# Shaping a minibinder against a DUF523 protein

The target was a DUF523 domain-containing protein from Sutterellaceae, possibly a single domain of a longer chain.

Target sequence: MKKERVLVSACLLGYPIRYDGSDKKISDELIDRLKNSAEVISACPEMLGGLPCPRLASEQQSHTGKVIASDGRDISVFFRLGAHETLNICKNYGIRVAVLKSKSPSCGKGFIYDGSFTGQLTKGEGITSRLLSENGIKIFNESEVSQAIEKIRGK

Starting minibinder, 91 residues: QKEFEEFKKEFEKFREELAKHFGEEAARAAEELMVEAFKNYKEKDEIRIKIIQQFDEVLESSGIPDEELADKFVYRFYRLFQKLQKILESQ

Folding the sequences together gives this model.
């Protein structure tokens, strides 16, 4: 039987590709449930856009929407490139559901850091999350894996 | 060699379309930046990052207000940049 495909932020699967070289792996149980329900396609939009690992931390500026690295450089273009690459993967694989890392300037849904580098959150979407959502892909974060599975199954 | 000839044809098509929408100065800048990419393909990520940022800035400074179109051309430049890198690393 043909399985649907799901896009998952690579760090949630244990790949050490976050800006500081760490991961944010979710439990083996959740990974197994995802794999039982769909073929998992991993992506790191920031690296797909040409950013290295490790790299400086970055946050979206609340008033401009630009992505600024902790040294003050505007790196928005790489986030846009990574979003386009991620969307292209989704189109090529027929992906309709994505599980993306929360709070990330690329992948966040609902809330992201506010650009102050002080740990404060604001309402917003990551650059990749917004582009995928605008293209009909349903976004879930790592705390919503069960809801993502229900969506894959057609509920 | 054959891959490089295909790359050149693809880049020329891109250059022609870029010139139509953003002018000859932008097209010339794209050529100069791709030559820089060719010369520096073994260099650190920082040099490659600077090349992409410079092209994005060229389109921002062009005075053409269509951000979506500019993003499409930046993405096409990036894809060509990646193709060039892959060709050169395979030699």
């Amino acid at each position: 039987m043909k399985k649907e495909r799901v896009l998952v932020s690579a760090c949630l699967l244990g790949y050490p590709i976050r800006y500081d070289g760490s991961d944010k792996k979710i439990s083996d149980e959740l990974i197994d449930r995802l794999k039982n329900s769909a073929e998992v396609i991993s992506a790191c939009p920031e690296m797909l856009g040409g950013l290295p690992c490790p790299r400086l931390a970055s946050e979206q500026q609340s008033h401009t929407g630009k992505v600024i690295a902790s040294d003050g450089r505007d790196i928005s273009v790489f986030f846009r490139l990574g979003a386009h690459e991620t969307l292209n993967i989704c189109k090529n694989y027929g992906i309709r559901v994505a599980v993306l890392k929360s709070k990330s300037p690329s992948c966040g849904k609902g809330f992201i850091y506010d650009g102050s580098f002080t740990g404060q959150l604001t309402k917003g979407e990551g650059i990749t999350s917004r582009l995928l959502s605008e293209n009909g892909i349903k976004i879930f974060n790592e705390s919503e894996v069960s809801q993502a599975i229900e969506k894959i199954r057609g509920k | 060699q054959k891959e490089f000839e295909e790359f050149k044809k693809e880049f020329e098509k891109f250059r022609e379309e870029l010139a139509k929408h953003f002018g000859e100065e932008a097209a010339r800048a794209a050529e100069e930046l791709m030559v820089e990419a060719f010369k520096n393909y073994k260099e650190k990520d920082e040099i490659r990052i600077k090349i992409i940022q410079q092209f994005d800035e060229v389109l921002e400074s062009s005075g053409i207000p269509d951000e979506e179109l500019a993003d499409k051309f930046v993405y096409r430049f990036y894809r060509l940049f990646q193709k060039l890198q892959k060709i050169l690393e395979s030699q």

The site centred on a target helix bearing V77, F78, R80, L81, H84, E85 and N88, alongside L48, G49 and the loop residues G50, P52, D74 and I75. The binder faced it with helices 3 and 4. All structures and effects were computed, with outcomes drawn from interface scores and none measured by experiment. Each candidate was made from the best design so far, the working design, and compared with it.

## Helix 4 and the target's E85

The first candidate, Q82K, was superior by the score. The binder's Q82, on helix 4, had only grazed the target's E85, whereas lysine formed a salt bridge with it. A positive charge beside this acid probably explained the gain, and K82 entered the working design.

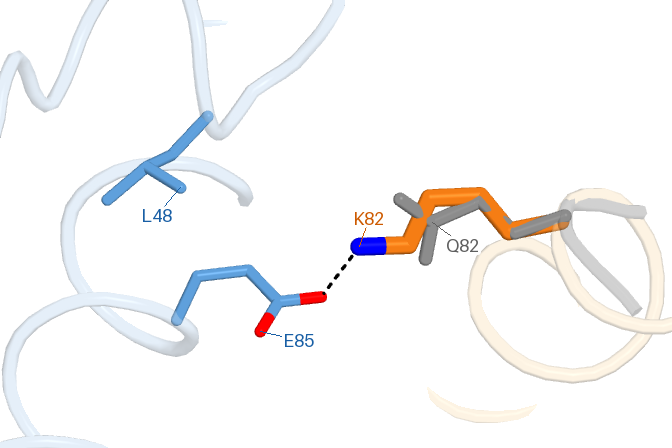
Q82K beside the target's L48 and E85, with the old side chain gray, the new one orange and target residues blue. Here and below, any dashes link polar atoms that lie close in one sampled model; the text follows the consensus of the predictions, so the two can differ.

Y75F/K82A proved inferior and was dropped. The binder's Y75, also on helix 4, had rested against the target's L81, H84 and E85; phenylalanine, lacking the hydroxyl, kept only L81 and H84. Alanine at 82 gave up the salt bridge. Both replacements withdrew contact from E85, so their shares of the loss could not be separated.

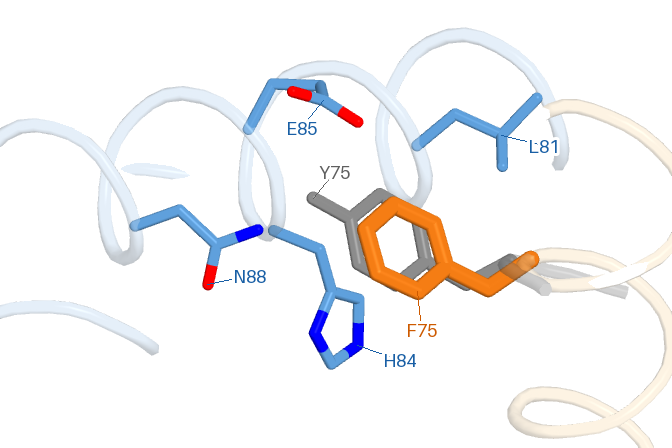
Y75F with the target's L81, H84, E85 and N88.

## Around the target's R80

The score rated E60K/D71W superior, and both replacements were carried forward. Position 60, on helix 3, made no lasting contact with either side chain. On helix 4, D71 had formed a salt bridge with the target's R80 and a hydrogen bond with H84; tryptophan instead lay against R80, L81 and H84. The binder's E68 now paired with R80, while D56 ceased to. The broad ring plausibly helped by covering more surface, though this pair alone could not establish that.

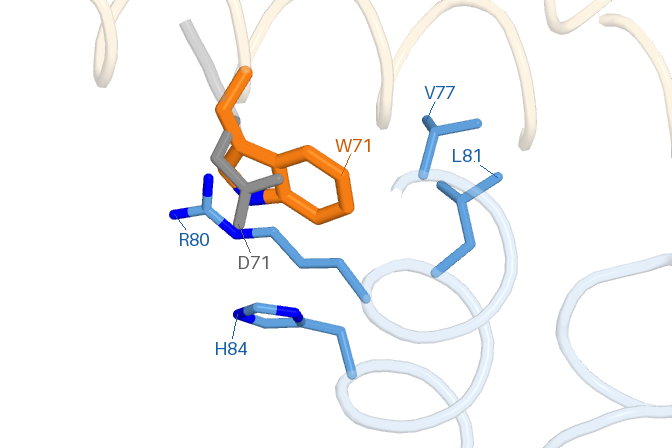
D71W with the target's V77, R80, L81 and H84.

Reverting only the tryptophan, W71D, gave an inferior candidate. Aspartate regained its salt bridge with the target's R80, as did the binder's D56, but the packing on L81 and H84 and the E68 bridge disappeared. The binder's K60 also sat near the like-charged R80. With K60 present, tryptophan was therefore the better choice, and it stayed.

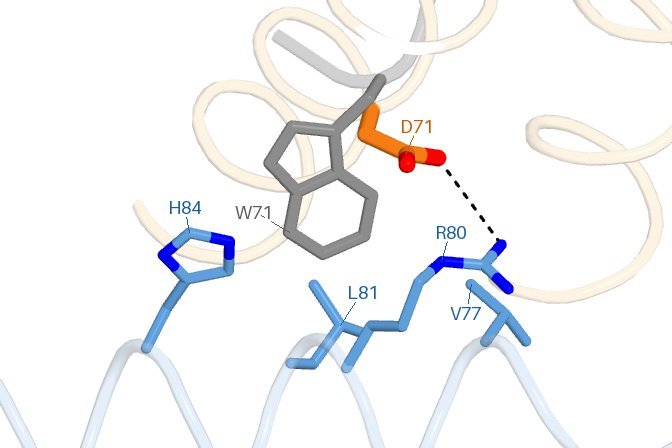
W71D with the target's V77, R80, L81 and H84.

## The target backbone at L48 to G50

Y78L was far inferior by the score. The binder's Y78, on helix 4, had hydrogen-bonded to the backbone of the target's L48 and G50 and packed against G49, G50, L81 and E85. With leucine, which is shorter and has no hydrogen-bonding group, no reliable binding arrangement was predicted, so there were no new contacts to compare.

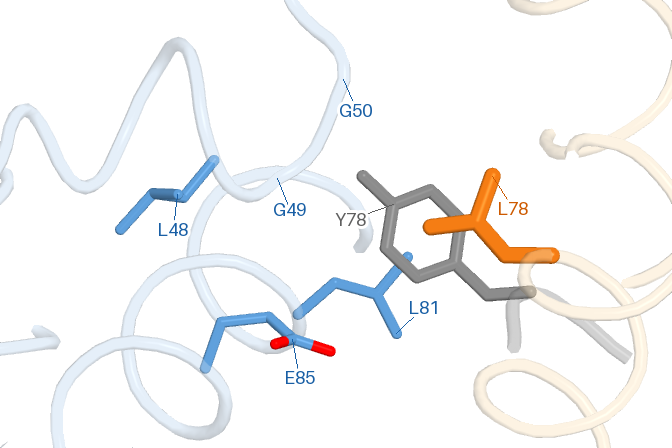
Y78L with the target's L48, G49, G50, L81 and E85.

A polar replacement, Y78Q, was also far inferior. Glutamine made a hydrogen bond to the backbone of the target's G49 but reproduced none of the ring's packing, and the binder's E68 and K82 lost their salt bridges. Tyrosine, which was retained, seemed to suit this spot because it combined a flat packing surface with a hydroxyl that reached the backbone.

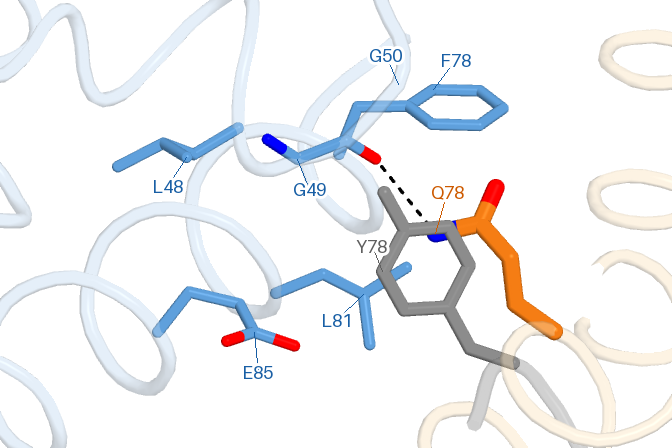
Y78Q with the target's L48, G49, G50, F78, L81 and E85.

## The target helix from V77 to E85

W71E scored as inferior and was set aside. Glutamate formed a salt bridge with the target's R80 but, like aspartate, did not cover L81 and H84. The binder's D56 gained a bridge to R80 and E68 lost one, while Y75 lost a hydrogen bond to the target's E85. A longer acid apparently could not stand in for the ring either.

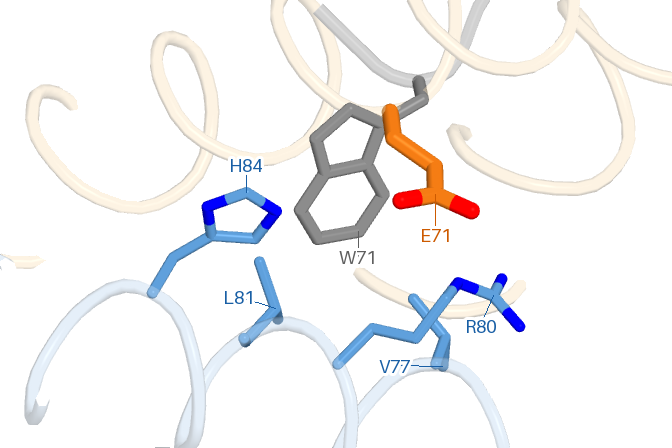
W71E with the target's V77, R80, L81 and H84.

On helix 3, I52Y/Q53M came out far inferior and was discarded. Both positions still touched the target's F78, and methionine also reached R73. On helix 4, however, Y78 lost its packing on the target's G49 and its hydrogen bond to G50, and Y75 came away from E85. The bulkier pair may have shifted how the binder sat, although neither replacement was tested alone.

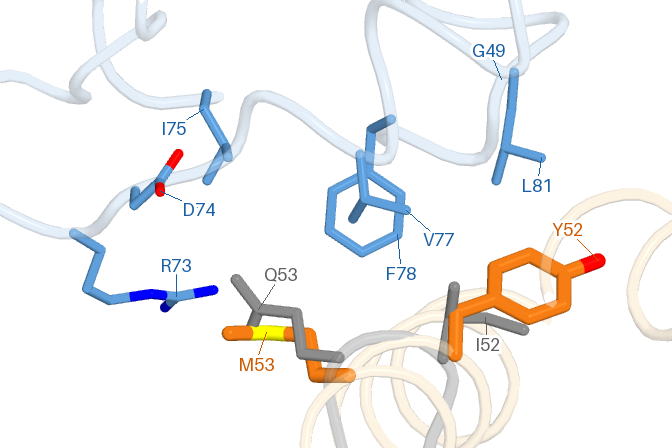
I52Y/Q53M with the target's G49, R73, D74, I75, V77, F78 and L81.

R48Q/R79Y was inferior by the score, leaving the working design unchanged. Position 48, on helix 3, held no stable contact before or after. On helix 4, R79 had formed a salt bridge with the target's E85, whereas tyrosine found no steady partner. The missing bridge was the likelier cause, though the two replacements came together.

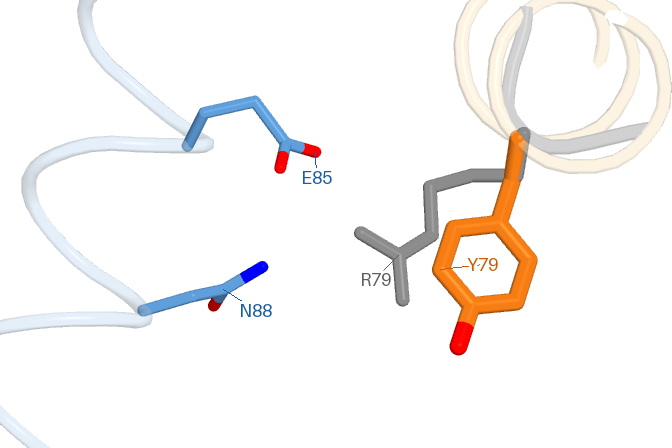
R79Y with the target's E85 and N88.

The candidate V74M was superior and became the working design. The binder's V74, on helix 4, had hardly reached the target's V77; methionine packed against both V77 and L81, while the binder's Y75 gave up its own contact with L81. A longer, flexible, nonpolar side chain probably filled the space over this hydrophobic patch better.

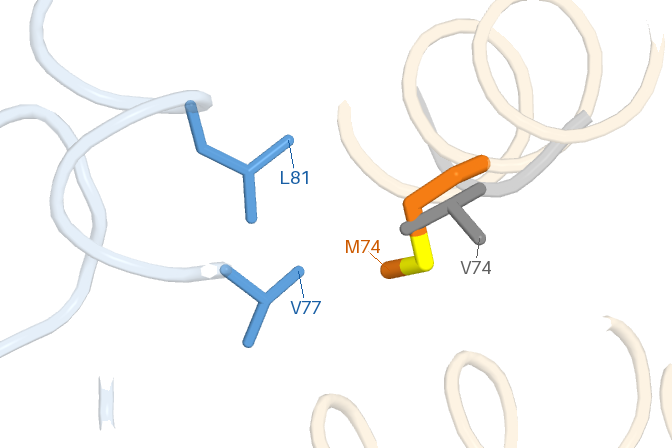
V74M with the target's V77 and L81.

## Helix 3 and its neighbours across the site

R48Q alone left the score about level and was not kept. Unlike the arginine, glutamine here touched the target's G50 and hydrogen-bonded to its backbone, and the binder's I52 gained packing on V77 and L81. Yet K82 lost its bridge to the target's E85, perhaps cancelling those gains. The result also pointed toward R79Y as the costly half of the earlier pair.

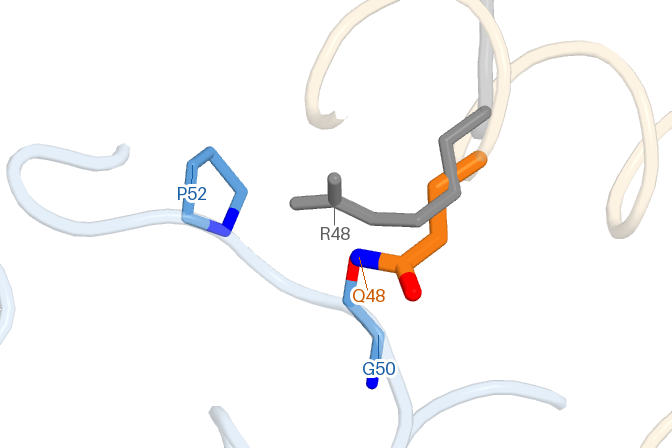
R48Q with the target's G50 and P52.

D56E/W71D yielded an inferior candidate, which was dropped. On helix 3, glutamate kept the contact D56 had made with the target's V77 and added a salt bridge to R80. D71 bonded to R80 and H84, but the tryptophan's packing and the binder's E68 bridge were lost. Together, the two acids did not appear to make up for the ring.

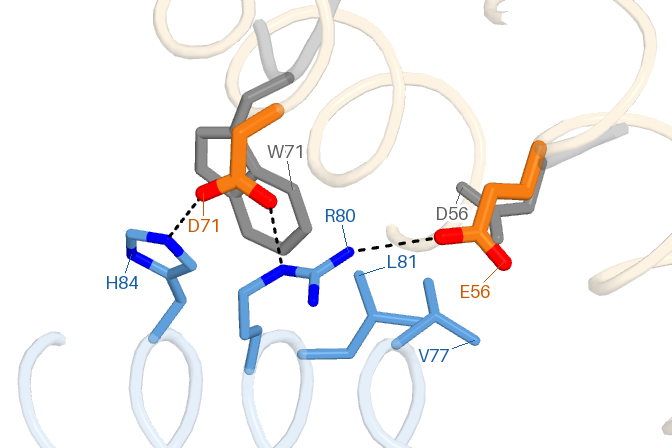
D56E/W71D with the target's V77, R80, L81 and H84.

Q53L/W71D, in turn, was comparable by the score and was not adopted. Leucine packed against the target's F78, as glutamine had, and D71 again traded the ring's packing for polar bonds to R80 and H84. The binder's I52 gained contact with the target's V77, and Y75 with L81. Since other candidates containing W71D were inferior, a nonpolar leucine beside F78 may have offset the loss, but it was never tried alone.

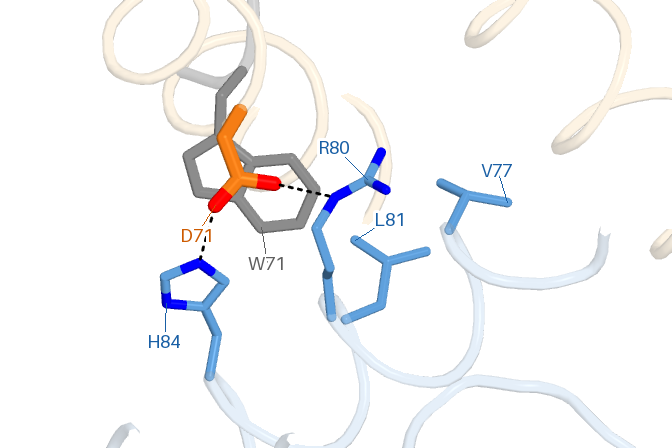
W71D with the target's V77, R80, L81 and H84.

By itself, D56E made no clear difference, so D56 remained. Either acid rested on the target's V77, and a new hydrogen bond between the binder's W71 and the target's H84 brought no evident benefit. This suggested that W71D had caused the decline in D56E/W71D.

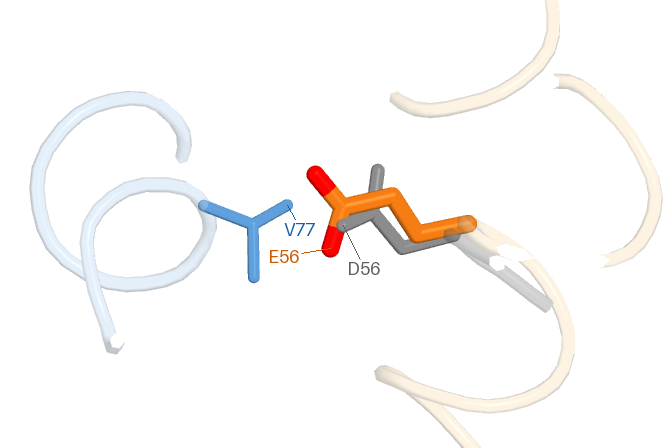
D56E with the target's V77.

The score was similarly indifferent to R48K, which was not carried forward. Neither arginine nor lysine engaged the target steadily, and the replacement preserved the positive charge, so there was little at the interface for it to alter.

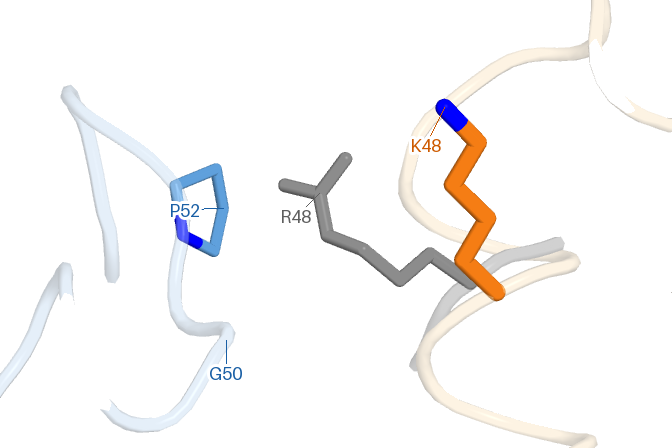
R48K with the target's G50 and P52.

D45E was likewise on a par with the working design and was left out. Both acids, on helix 3, lay against the target's P52. Proline offers no charged partner, and one extra methylene seemed to add nothing useful.

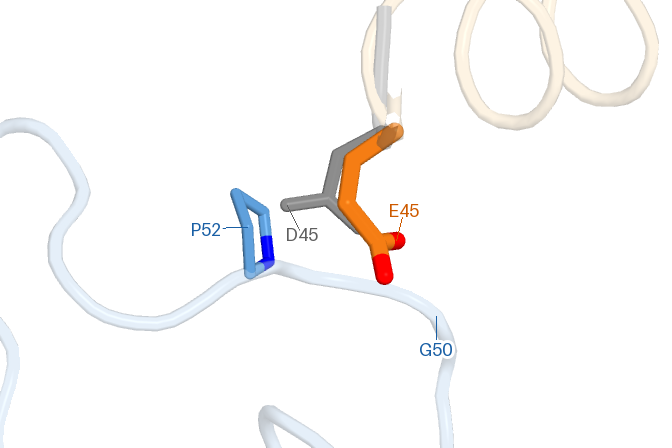
D45E with the target's G50 and P52.

D56L/R79L was inferior by the score and was not kept. Leucine at 56 preserved the contact with the target's V77, but leucine at 79 only brushed E85, where arginine had both packed and formed a salt bridge. The binder's Y78 also lost contact with E85. The result echoed R48Q/R79Y, although a cost from D56L could not be excluded.

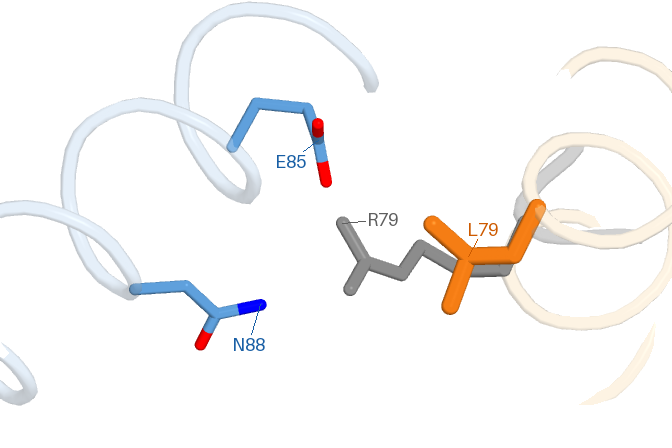
R79L with the target's E85 and N88.

## What the target wants from a binder

The best design overall carried E60K/D71W/V74M/Q82K. It was far superior to the start by the score, and its interface was predicted with confidence.

Final sequence: QKEFEEFKKEFEKFREELAKHFGEEAARAAEELMVEAFKNYKEKDEIRIKIIQQFDEVLKSSGIPDEELAWKFMYRFYRLFKKLQKILESQ

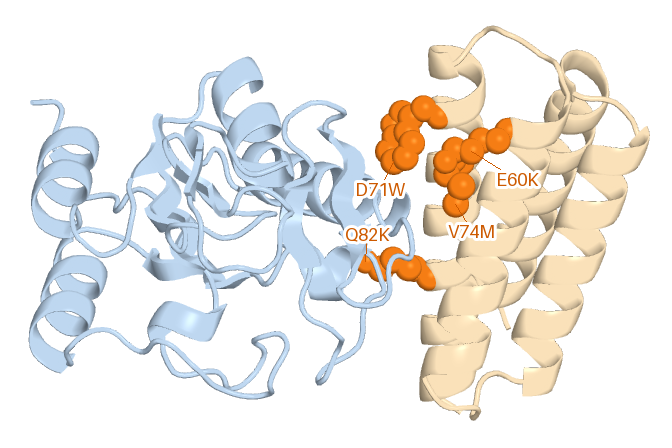
The whole final complex, with the target pale blue, the binder pale orange and side chains that differ from the start as orange spheres.

The predictions favored a binder anchored by helix 4. They called for tyrosine at 78 to pack and reach the backbone of the target's L48 to G50, tryptophan at 71 to cover R80, L81 and H84, and a long nonpolar side chain such as methionine at 74 over V77 and L81. Around the target's E85 they favored lysine at 82 and, on evidence from paired replacements only, arginine at 79 and tyrosine at 75. The binder's E68 supplied the charge partner for R80.

On helix 3, the binder's I49, I52 and Q53 lay against the target's F78, while conservative replacements at 45, 48 and 56 were tolerated without gain. The predictions argued against leucine or glutamine at 78, enlarging 52 and 53 together, removing positive charge opposite the target's E85, and trading the ring at 71 for an acid.